# A helical minibinder against an Enterococcus DUF1722 protein

The starting design is a 76-residue minibinder that lays its first and third helices against a mostly helical surface of a DUF1722 domain-containing protein from Enterococcus.

Target sequence: MPVDESLKVFQLSWAYHKYWVMLHSQQAYEEIRHLAKGNKWNLEKQRRYEAILMECQQVRPTRGSIINTALHIWGYFKKEATIEEKKEFFALLEPQEIELNKVLDKLEKLSSKYKNRYLIDSKIFEKNSR

Starting binder: QEFTPAEQQMRAFFASLLRRYRKSFTPEELAALRAAYNSGDEAAFRAALGKIAKILMAKYGPEIQKALNDDDDDSQ

The predicted pose of the binder on its target:
Amino acid sequence: MPVDESLKVFQLSWAYHKYWVMLHSQQAYEEIRHLAKGNKWNLEKQRRYEAILMECQQVRPTRGSIINTALHIWGYFKKEATIEEKKEFFALLEPQEIELNKVLDKLEKLSSKYKNRYLIDSKIFEKNSR
Amino acid sequence: QEFTPAEQQMRAFFASLLRRYRKSFTPEELAALRAAYNSGDEAAFRAALGKIAKILMAKYGPEIQKALNDDDDDSQ
């Protein structure tokens, strides 16, 4: 695969995976951002990126990672969301044991309602990815 | 035919691109892309993935790159 095609594949893959990675590992998220900042995409970066994705699969979300990720996605809606939507969303984050599926289903519905193209088909909202 | 975990991730990603961007491809293109996906030939799969990326980034590249940068303003 030519290097310029490999970079394009990476950018599409990263856009799809970004919030799923953040949910599983902030460290992985930051490491991939570091890889992406370099201008010379190459086979070593591609291999490292793919390895990070595999490692993420093995890391379980924590209460803190769920809240952090949910708030980042919520940021897309904070100016447009109604008072009731805000109250409902933050209530889902109050429990000591957060029901991740309910949080993600709420955020997915907001993404569809407010037509956020970047979020609508993100990996984080696929039911078999959580 | 067994795929490594890394190959399985790439195959899931490929499928997601076809689902998300189905209307960006002709029926003939979709048929060829699915044939490459189902062939089990890694070279054909990666060539198809490269073609998908070229087409999609030509059409949506600026939008995708802007979305990737939007989280740099992380003020919570």

In helix 1, binder Phe13 sits among target Leu12, Ser13, Tyr16 and His17, while binder Arg19 and Arg20 pair with target Glu126 and Asp121. Helix 3 runs along the target from Met1 to Tyr19. Every structure and effect on binding described here is computed, not measured. Each mutant is compared with the parent, the best design up to that point.

## p.Ala53Val

Binder Ala53, in helix 3, rests against target Lys8 and Val9. Relative to the parent, p.Ala53Val is predicted to be severely detrimental to binding.

Valine also reaches target Leu12, but binder Met57 loses target Gln11 and Leu12, and the backbone of binder Ala67 releases target Lys18. The branched side chain probably needs more room than these closely spaced helices allow.

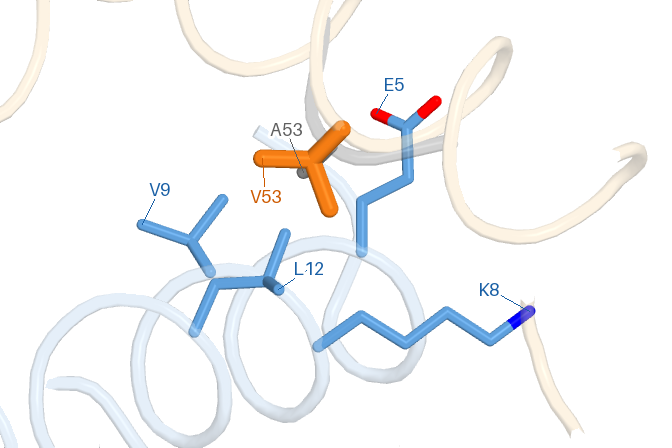
The p.Ala53Val site beside target Lys8, Val9 and Leu12, with the old side chain gray, the new one orange and target residues blue. Only one of the repeated predictions is pictured each time, with dashes for its possible hydrogen bonds; some don't hold up in repeat predictions, and the text doesn't count them.

## p.Pro5Tyr

Binder Pro5, early in helix 1, touches target Met54. The predicted affinity of p.Pro5Tyr stays level with the parent's.

Tyrosine keeps that contact and hydrogen-bonds to target Gln57, while binder Gln65 loses its bond to target Gln11. Gains and losses may cancel, and proline stays.

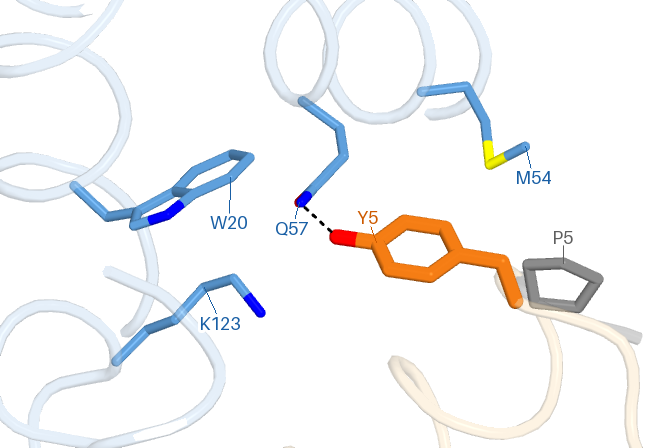
The p.Pro5Tyr site near target Met54 and Gln57, with the old binder laid onto the new pose.

## p.Leu68Ile

Binder Leu68, late in helix 3, lies against target Gln11, Trp14 and Ala15. The prediction marks p.Leu68Ile as a better binder, and it becomes the parent.

Isoleucine keeps these neighbors and adds a backbone hydrogen bond to target Lys18. Binder Ile64 now meets target Leu12, and binder Asp70 bonds to target Tyr76. Moving the branch point of an equally large hydrophobic side chain seems to seat this helix end better.

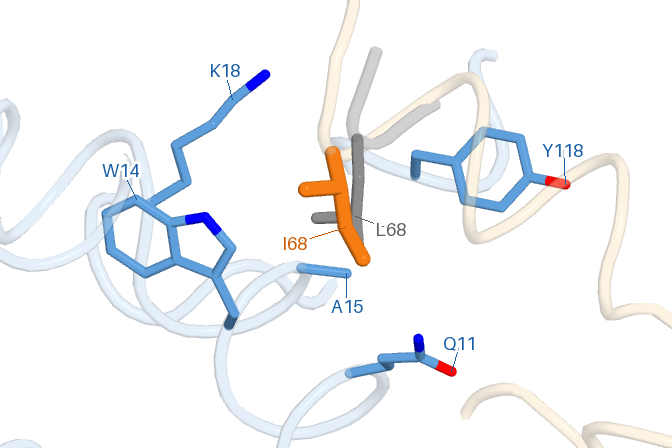
The p.Leu68Ile site with target Gln11, Trp14, Ala15 and Lys18.

## p.Asp72Glu

Binder Asp72, at the end of helix 3, forms a salt bridge with target Arg33 and a hydrogen bond with target Tyr29. Computed binding for p.Asp72Glu is essentially unaltered.

Glutamate finds no lasting partner, which suggests that these peripheral bonds contribute little. Aspartate remains.

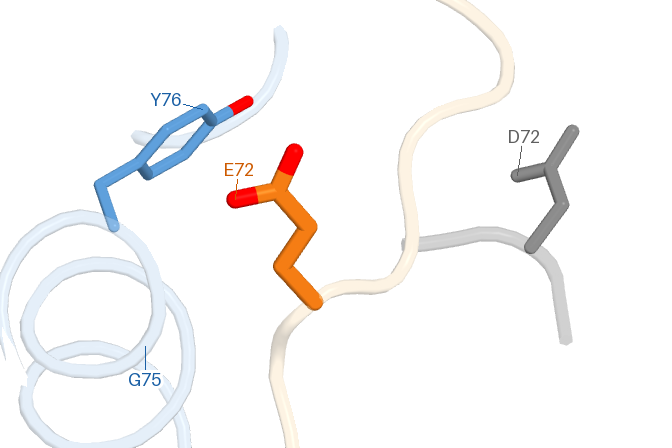
The p.Asp72Glu site near target Gly75 and Tyr76, with the old binder laid onto the new pose.

## p.Phe13Gln, p.Leu17Val and p.Gly50Ala

In helix 1, binder Phe13 contacts target Leu12, Ser13 and Tyr16, and binder Leu17 touches target Leu12. Gly50 in helix 3 only grazes target Met1, Glu5 and Val9. Together, the substitutions are expected to be highly detrimental to binding.

The mutant cannot be placed on the target with confidence. Losing the aromatic ring is a plausible cause, but the shorter valine or alanine's added methyl could share responsibility.

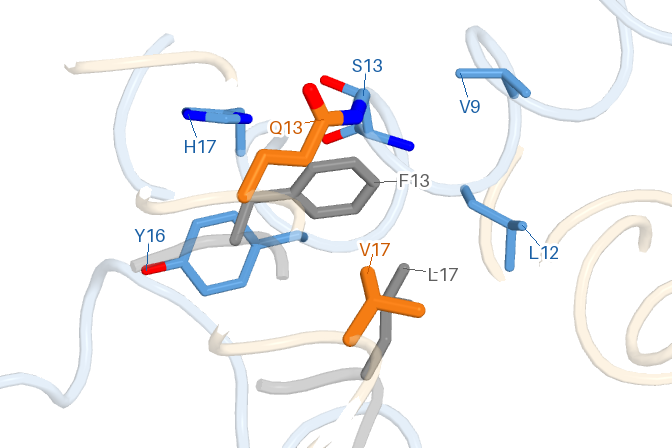
The p.Phe13Gln and p.Leu17Val sites with target Leu12, Ser13 and Tyr16.

## p.Glu63Gln

Binder Glu63, in helix 3, leans on target Tyr118. Modelled affinity for p.Glu63Gln remains close to the parent's.

The uncharged glutamine makes no persistent contact, so neither the charge nor the packing appears essential. The parent is kept.

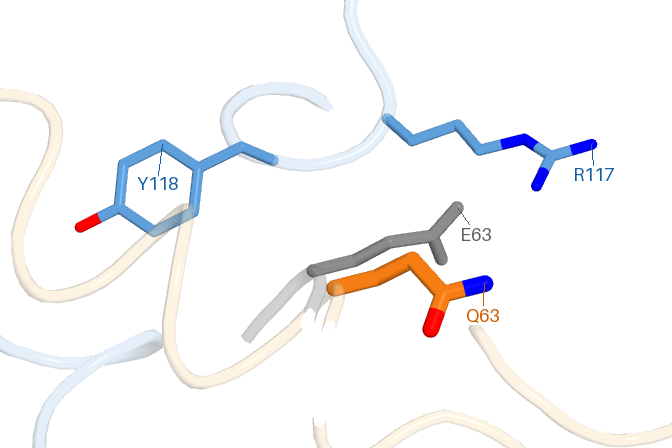
The p.Glu63Gln site beside target Arg117 and Tyr118.

## p.Gln9Ile

Binder Gln9, in helix 1, touches target Leu53. The p.Gln9Ile mutant is predicted to be a better binder and takes over as parent.

Isoleucine spans target Leu53, Met54 and Gln57, and binder Phe13 regains target His17. A compact hydrocarbon probably suits this leucine and methionine patch better than an amide, which costs more to strip of water.

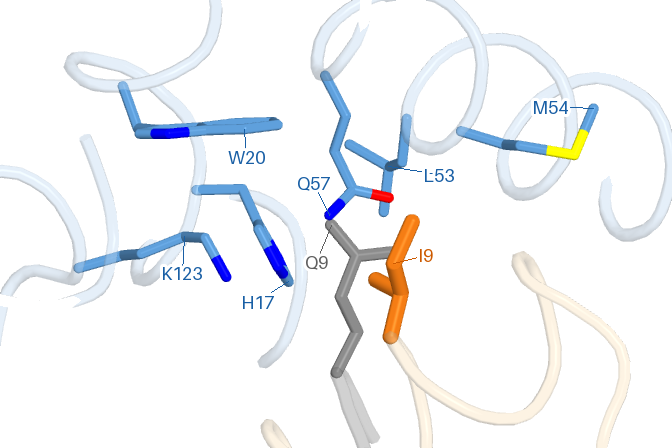
The p.Gln9Ile site with target Leu53, Met54 and Gln57.

## p.Asp71Glu

Binder Asp71, late in helix 3, pairs with target Lys18, hydrogen-bonds to target Tyr19 and touches target His72. For p.Asp71Glu, computed binding is about unchanged.

The longer acid holds none of these partners, and binder Asp70 lets go of target Tyr76. This polar network apparently matters less than its appearance suggests. The substitution is not retained.

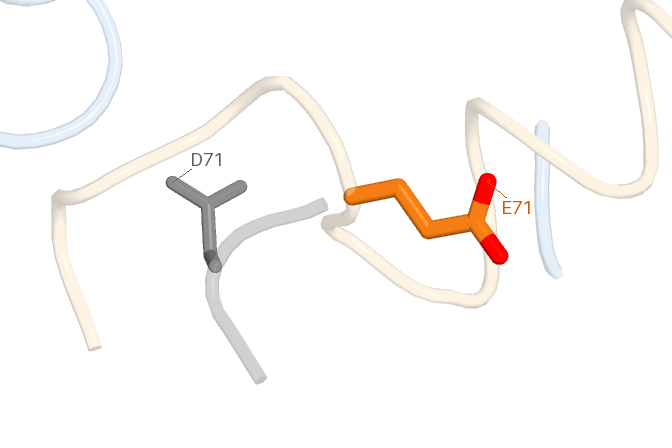
The p.Asp71Glu site, with the old binder laid onto the new pose and no target residue near enough to draw.

## p.Arg46Met, p.Asp70Glu and p.Asp71Asn

All three sites are in binder helix 3. Arg46 touches target Met1 and pairs with target Glu50, Asp70 bonds to target Lys18 and Tyr76, and Asp71 engages target Lys18, Tyr19 and His72. The combination is predicted to be neutral, and the parent stands.

Binder Met46 keeps target Met1, Glu70 adds a backbone bond to target Tyr19, and Asn71 moves to target Tyr76. The lost salt bridges seem dispensable, although opposing effects could be hidden.

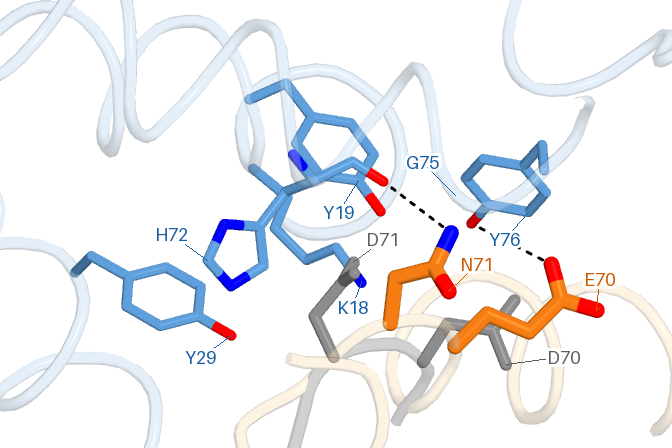
The p.Asp70Glu and p.Asp71Asn sites with target Lys18, Tyr19 and Tyr76.

## p.Asp72Glu with Ile9 present

In the current parent, binder Asp72 pairs only with target Arg33. The expected affinity of p.Asp72Glu again matches the parent's.

This time glutamate bridges to target Arg33 and Lys37. Exposed ion pairs compete with water, which may explain why neither gaining nor losing them registers here. Aspartate is kept.

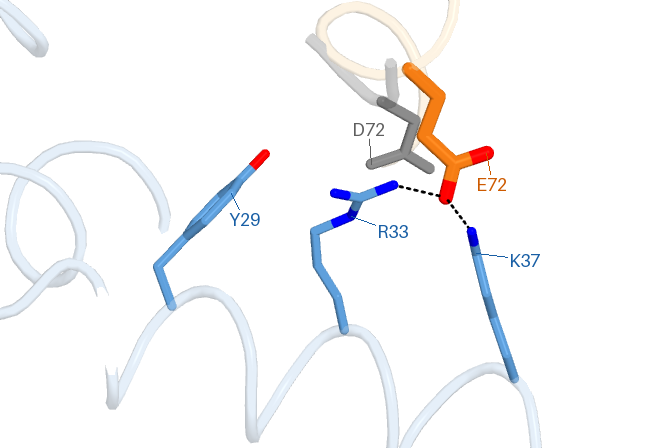
The p.Asp72Glu site with target Tyr29, Arg33 and Lys37.

## p.Asp74Glu

Binder Asp74, in the terminal loop, has no stable target partner. The prediction classes p.Asp74Glu as a neutral change.

Glutamate is equally unattached, as might be expected of a flexible tail, and is not adopted.

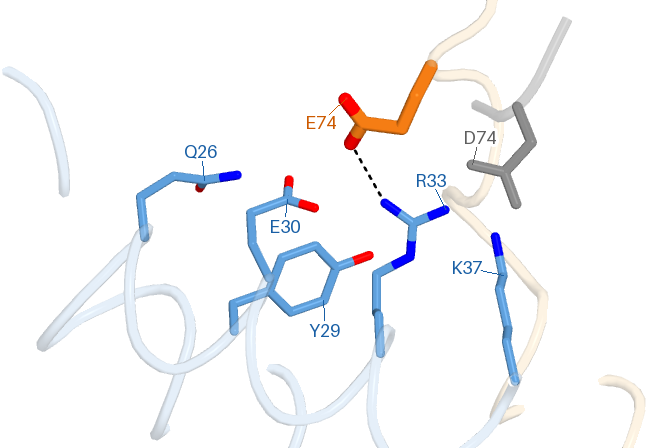
The p.Asp74Glu site near target Tyr29, Arg33 and Lys37.

## p.Ile9Phe

Binder Ile9 covers target Leu53, Met54 and Gln57. Computed binding is weaker for p.Ile9Phe, so isoleucine stays.

The ring reaches target Trp20 and Lys123 but leaves Leu53. Binder Met10 loses target Glu50, and binder Phe13 loses target His17. Since isoleucine outperforms both glutamine and phenylalanine, the patch appears to select for shape as well as hydrophobicity.

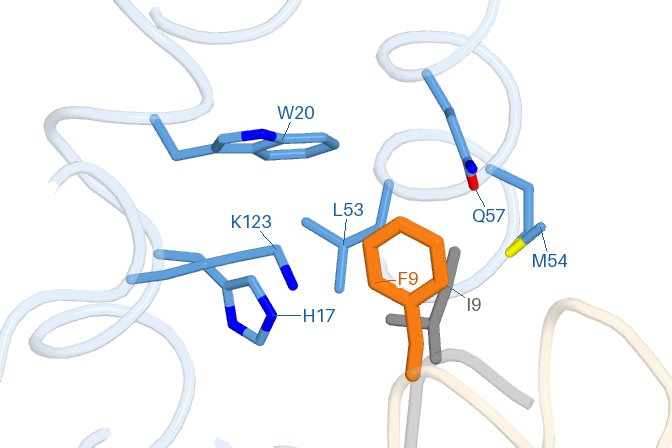
The p.Ile9Phe site with target Trp20, Leu53, Met54, Gln57 and Lys123.

## p.Met10Val

Binder Met10, in helix 1, lies against target Glu50. Relative to the parent, p.Met10Val is predicted to be neutral.

Valine makes no regular contact, while binder Leu17 picks up target Leu12. Methionine's contact with an acidic side chain is probably worth little, but the parent is retained.

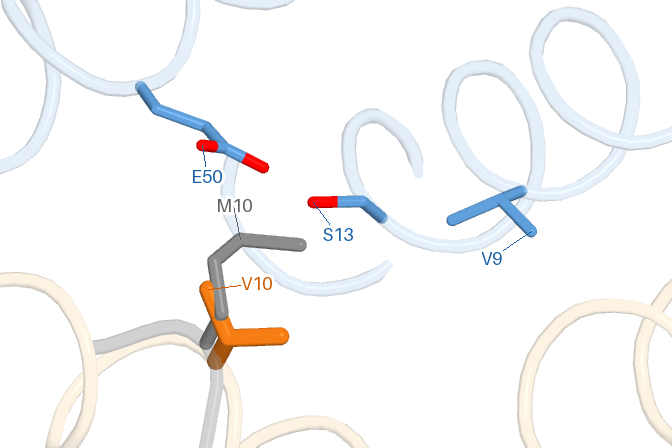
The p.Met10Val site near target Val9, Ser13 and Glu50.

## p.Ala6Leu, p.Phe13Tyr and p.Asp74Asn

Binder Ala6, in helix 1, just brushes target Glu50 and Met54. Binder Phe13 occupies its site between target Leu12 and His17, and Asp74 is free. The mutant's predicted affinity sinks below the parent's, and it is set aside.

Leu6 presses on target Glu50 and Met54, Tyr13 adds a bond to the backbone of target Ser13, and Asn74 reaches target His72 and Tyr76. However, binder Pro5 and Met10 lose their contacts. Added bulk may displace helix 1, though no substitution can be singled out.

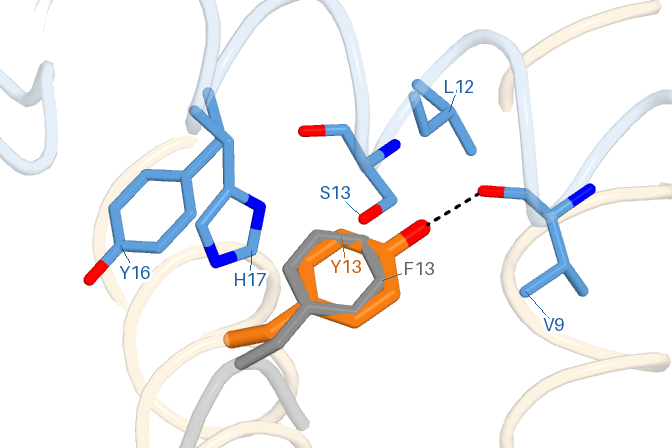
The p.Phe13Tyr site with target Leu12, Ser13, Tyr16 and His17.

## p.Asp71Leu

Binder Asp71 still engages target Lys18, Tyr19 and His72. The p.Asp71Leu mutant is predicted to bind about as well as the parent, which is kept.

Leucine lies along target Lys18, and its backbone bonds to target Tyr29. With glutamate and, in combination, asparagine also tolerated, this position seems to need no particular chemistry.

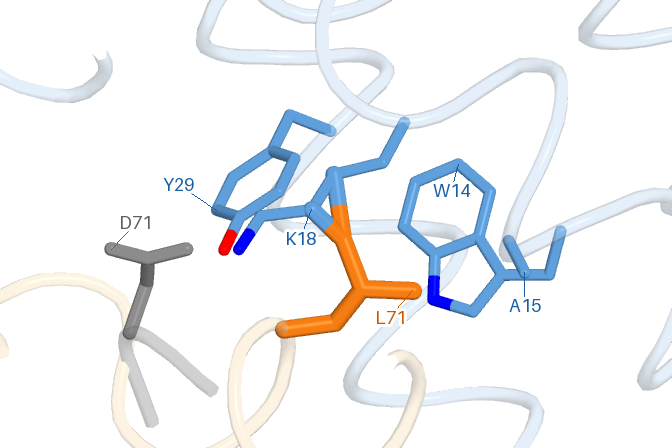
The p.Asp71Leu site near target Lys18 and Tyr29, with the old binder laid onto the new pose.

## p.Arg20Lys, p.Ile52Val and p.Ile64Val

Binder Arg20, in helix 1, touches target Tyr16, bonds to the backbone of target Asp121 and pairs with target Glu126. In helix 3, Ile52 has no steady partner and Ile64 meets target Gln11 and Leu12. Computed binding is tighter, and all three substitutions are carried forward.

Lys20 keeps target Asp121 and Glu126 but leaves Tyr16. Val64 retains its predecessor's neighbors, Val52 makes no contact, and binder Ser16 gains a hydrogen bond to target Glu126. Smaller side chains may allow a closer fit, but their individual contributions are unresolved.

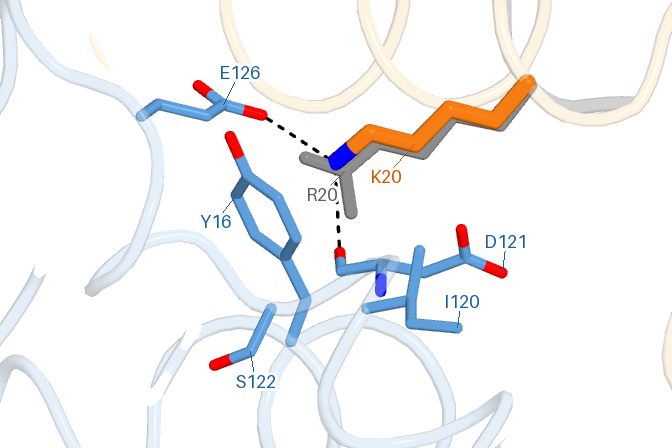
The p.Arg20Lys site with target Tyr16, Asp121 and Glu126.

## p.Phe13Thr

Binder Phe13 nestles among target Leu12, Ser13, Tyr16 and His17. On its own, p.Phe13Thr is predicted to be strongly detrimental, and it is discarded.

Threonine touches only target Ser13, and binder Ser16 and Lys20 both lose target Glu126. The ring evidently fills a space that a small polar residue cannot, and may hold nearby polar bonds in register.

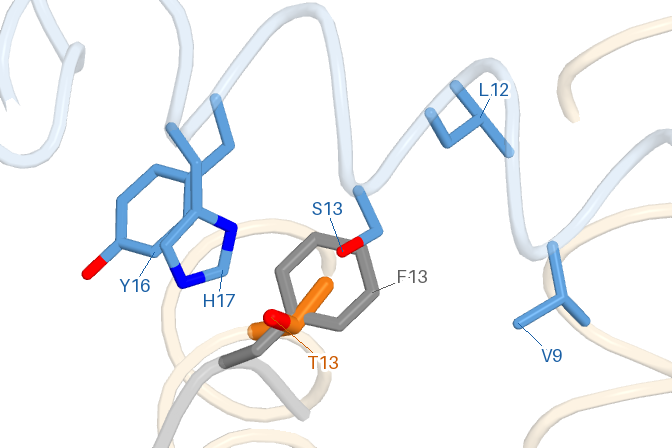
The p.Phe13Thr site with target Leu12, Ser13, Tyr16 and His17.

## p.Met10His, p.Tyr21Trp and p.Val64Phe

Binder Met10 touches target Glu50, Tyr21 in helix 1 hydrogen-bonds to target Asp121, and Val64 contacts target Gln11 and Leu12. The mutant's modelled affinity falls below that of the parent, which stands.

His10 bonds to target Glu50, Trp21 trades the Asp121 bond for contact with target Arg117 and Tyr118, and Phe64 meets target Leu12, Ala15 and Tyr118. Binder Ile9 loses target Gln57, and binder Phe13 loses target His17. The larger rings may disturb established packing, but the cause is not isolated.

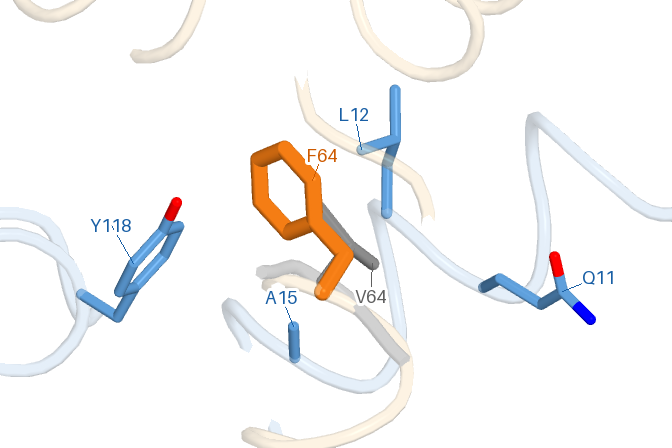
The p.Val64Phe site with target Gln11, Leu12, Ala15 and Tyr118.

## The resulting design

The best design carries p.Gln9Ile, p.Arg20Lys, p.Ile52Val, p.Ile64Val and p.Leu68Ile. It is predicted to bind far better than the starting design, through a confidently modelled interface.

Final binder: QEFTPAEQIMRAFFASLLRKYRKSFTPEELAALRAAYNSGDEAAFRAALGKVAKILMAKYGPEVQKAINDDDDDSQ

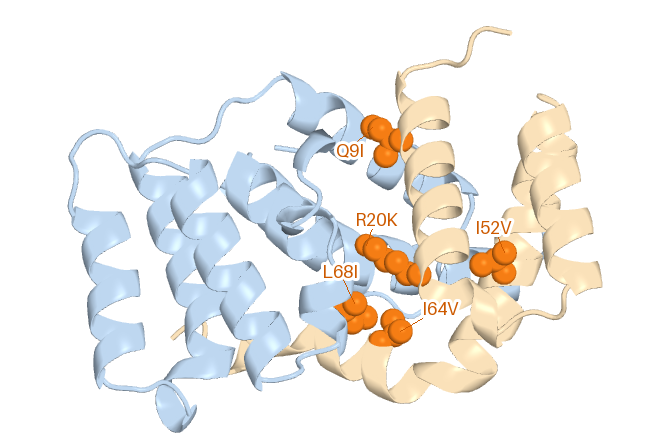
The final complex, with the target pale blue, the binder pale orange and side chains that differ from the start as orange spheres.

## What this target wants

The predictions favor closely fitted hydrophobic side chains. On binder helix 1, these are phenylalanine at 13, against target Leu12, Ser13, Tyr16 and His17, and isoleucine at 9, against target Leu53 and Met54. On helix 3, they are a small alanine at 53, facing target Lys8 and Val9, and isoleucine at 68, over target Trp14 and Ala15. Lysine at 20, near target Asp121 and Glu126, and valines at 52 and 64 are favored as a group.

The predictions disfavor a small polar residue at binder position 13, a branched one at 53 and phenylalanine at 9, and combinations that add bulk along the interface also fare poorly. The substitutions tried at binder positions 63 and 70 to 72 make little computed difference, even when salt bridges appear or vanish.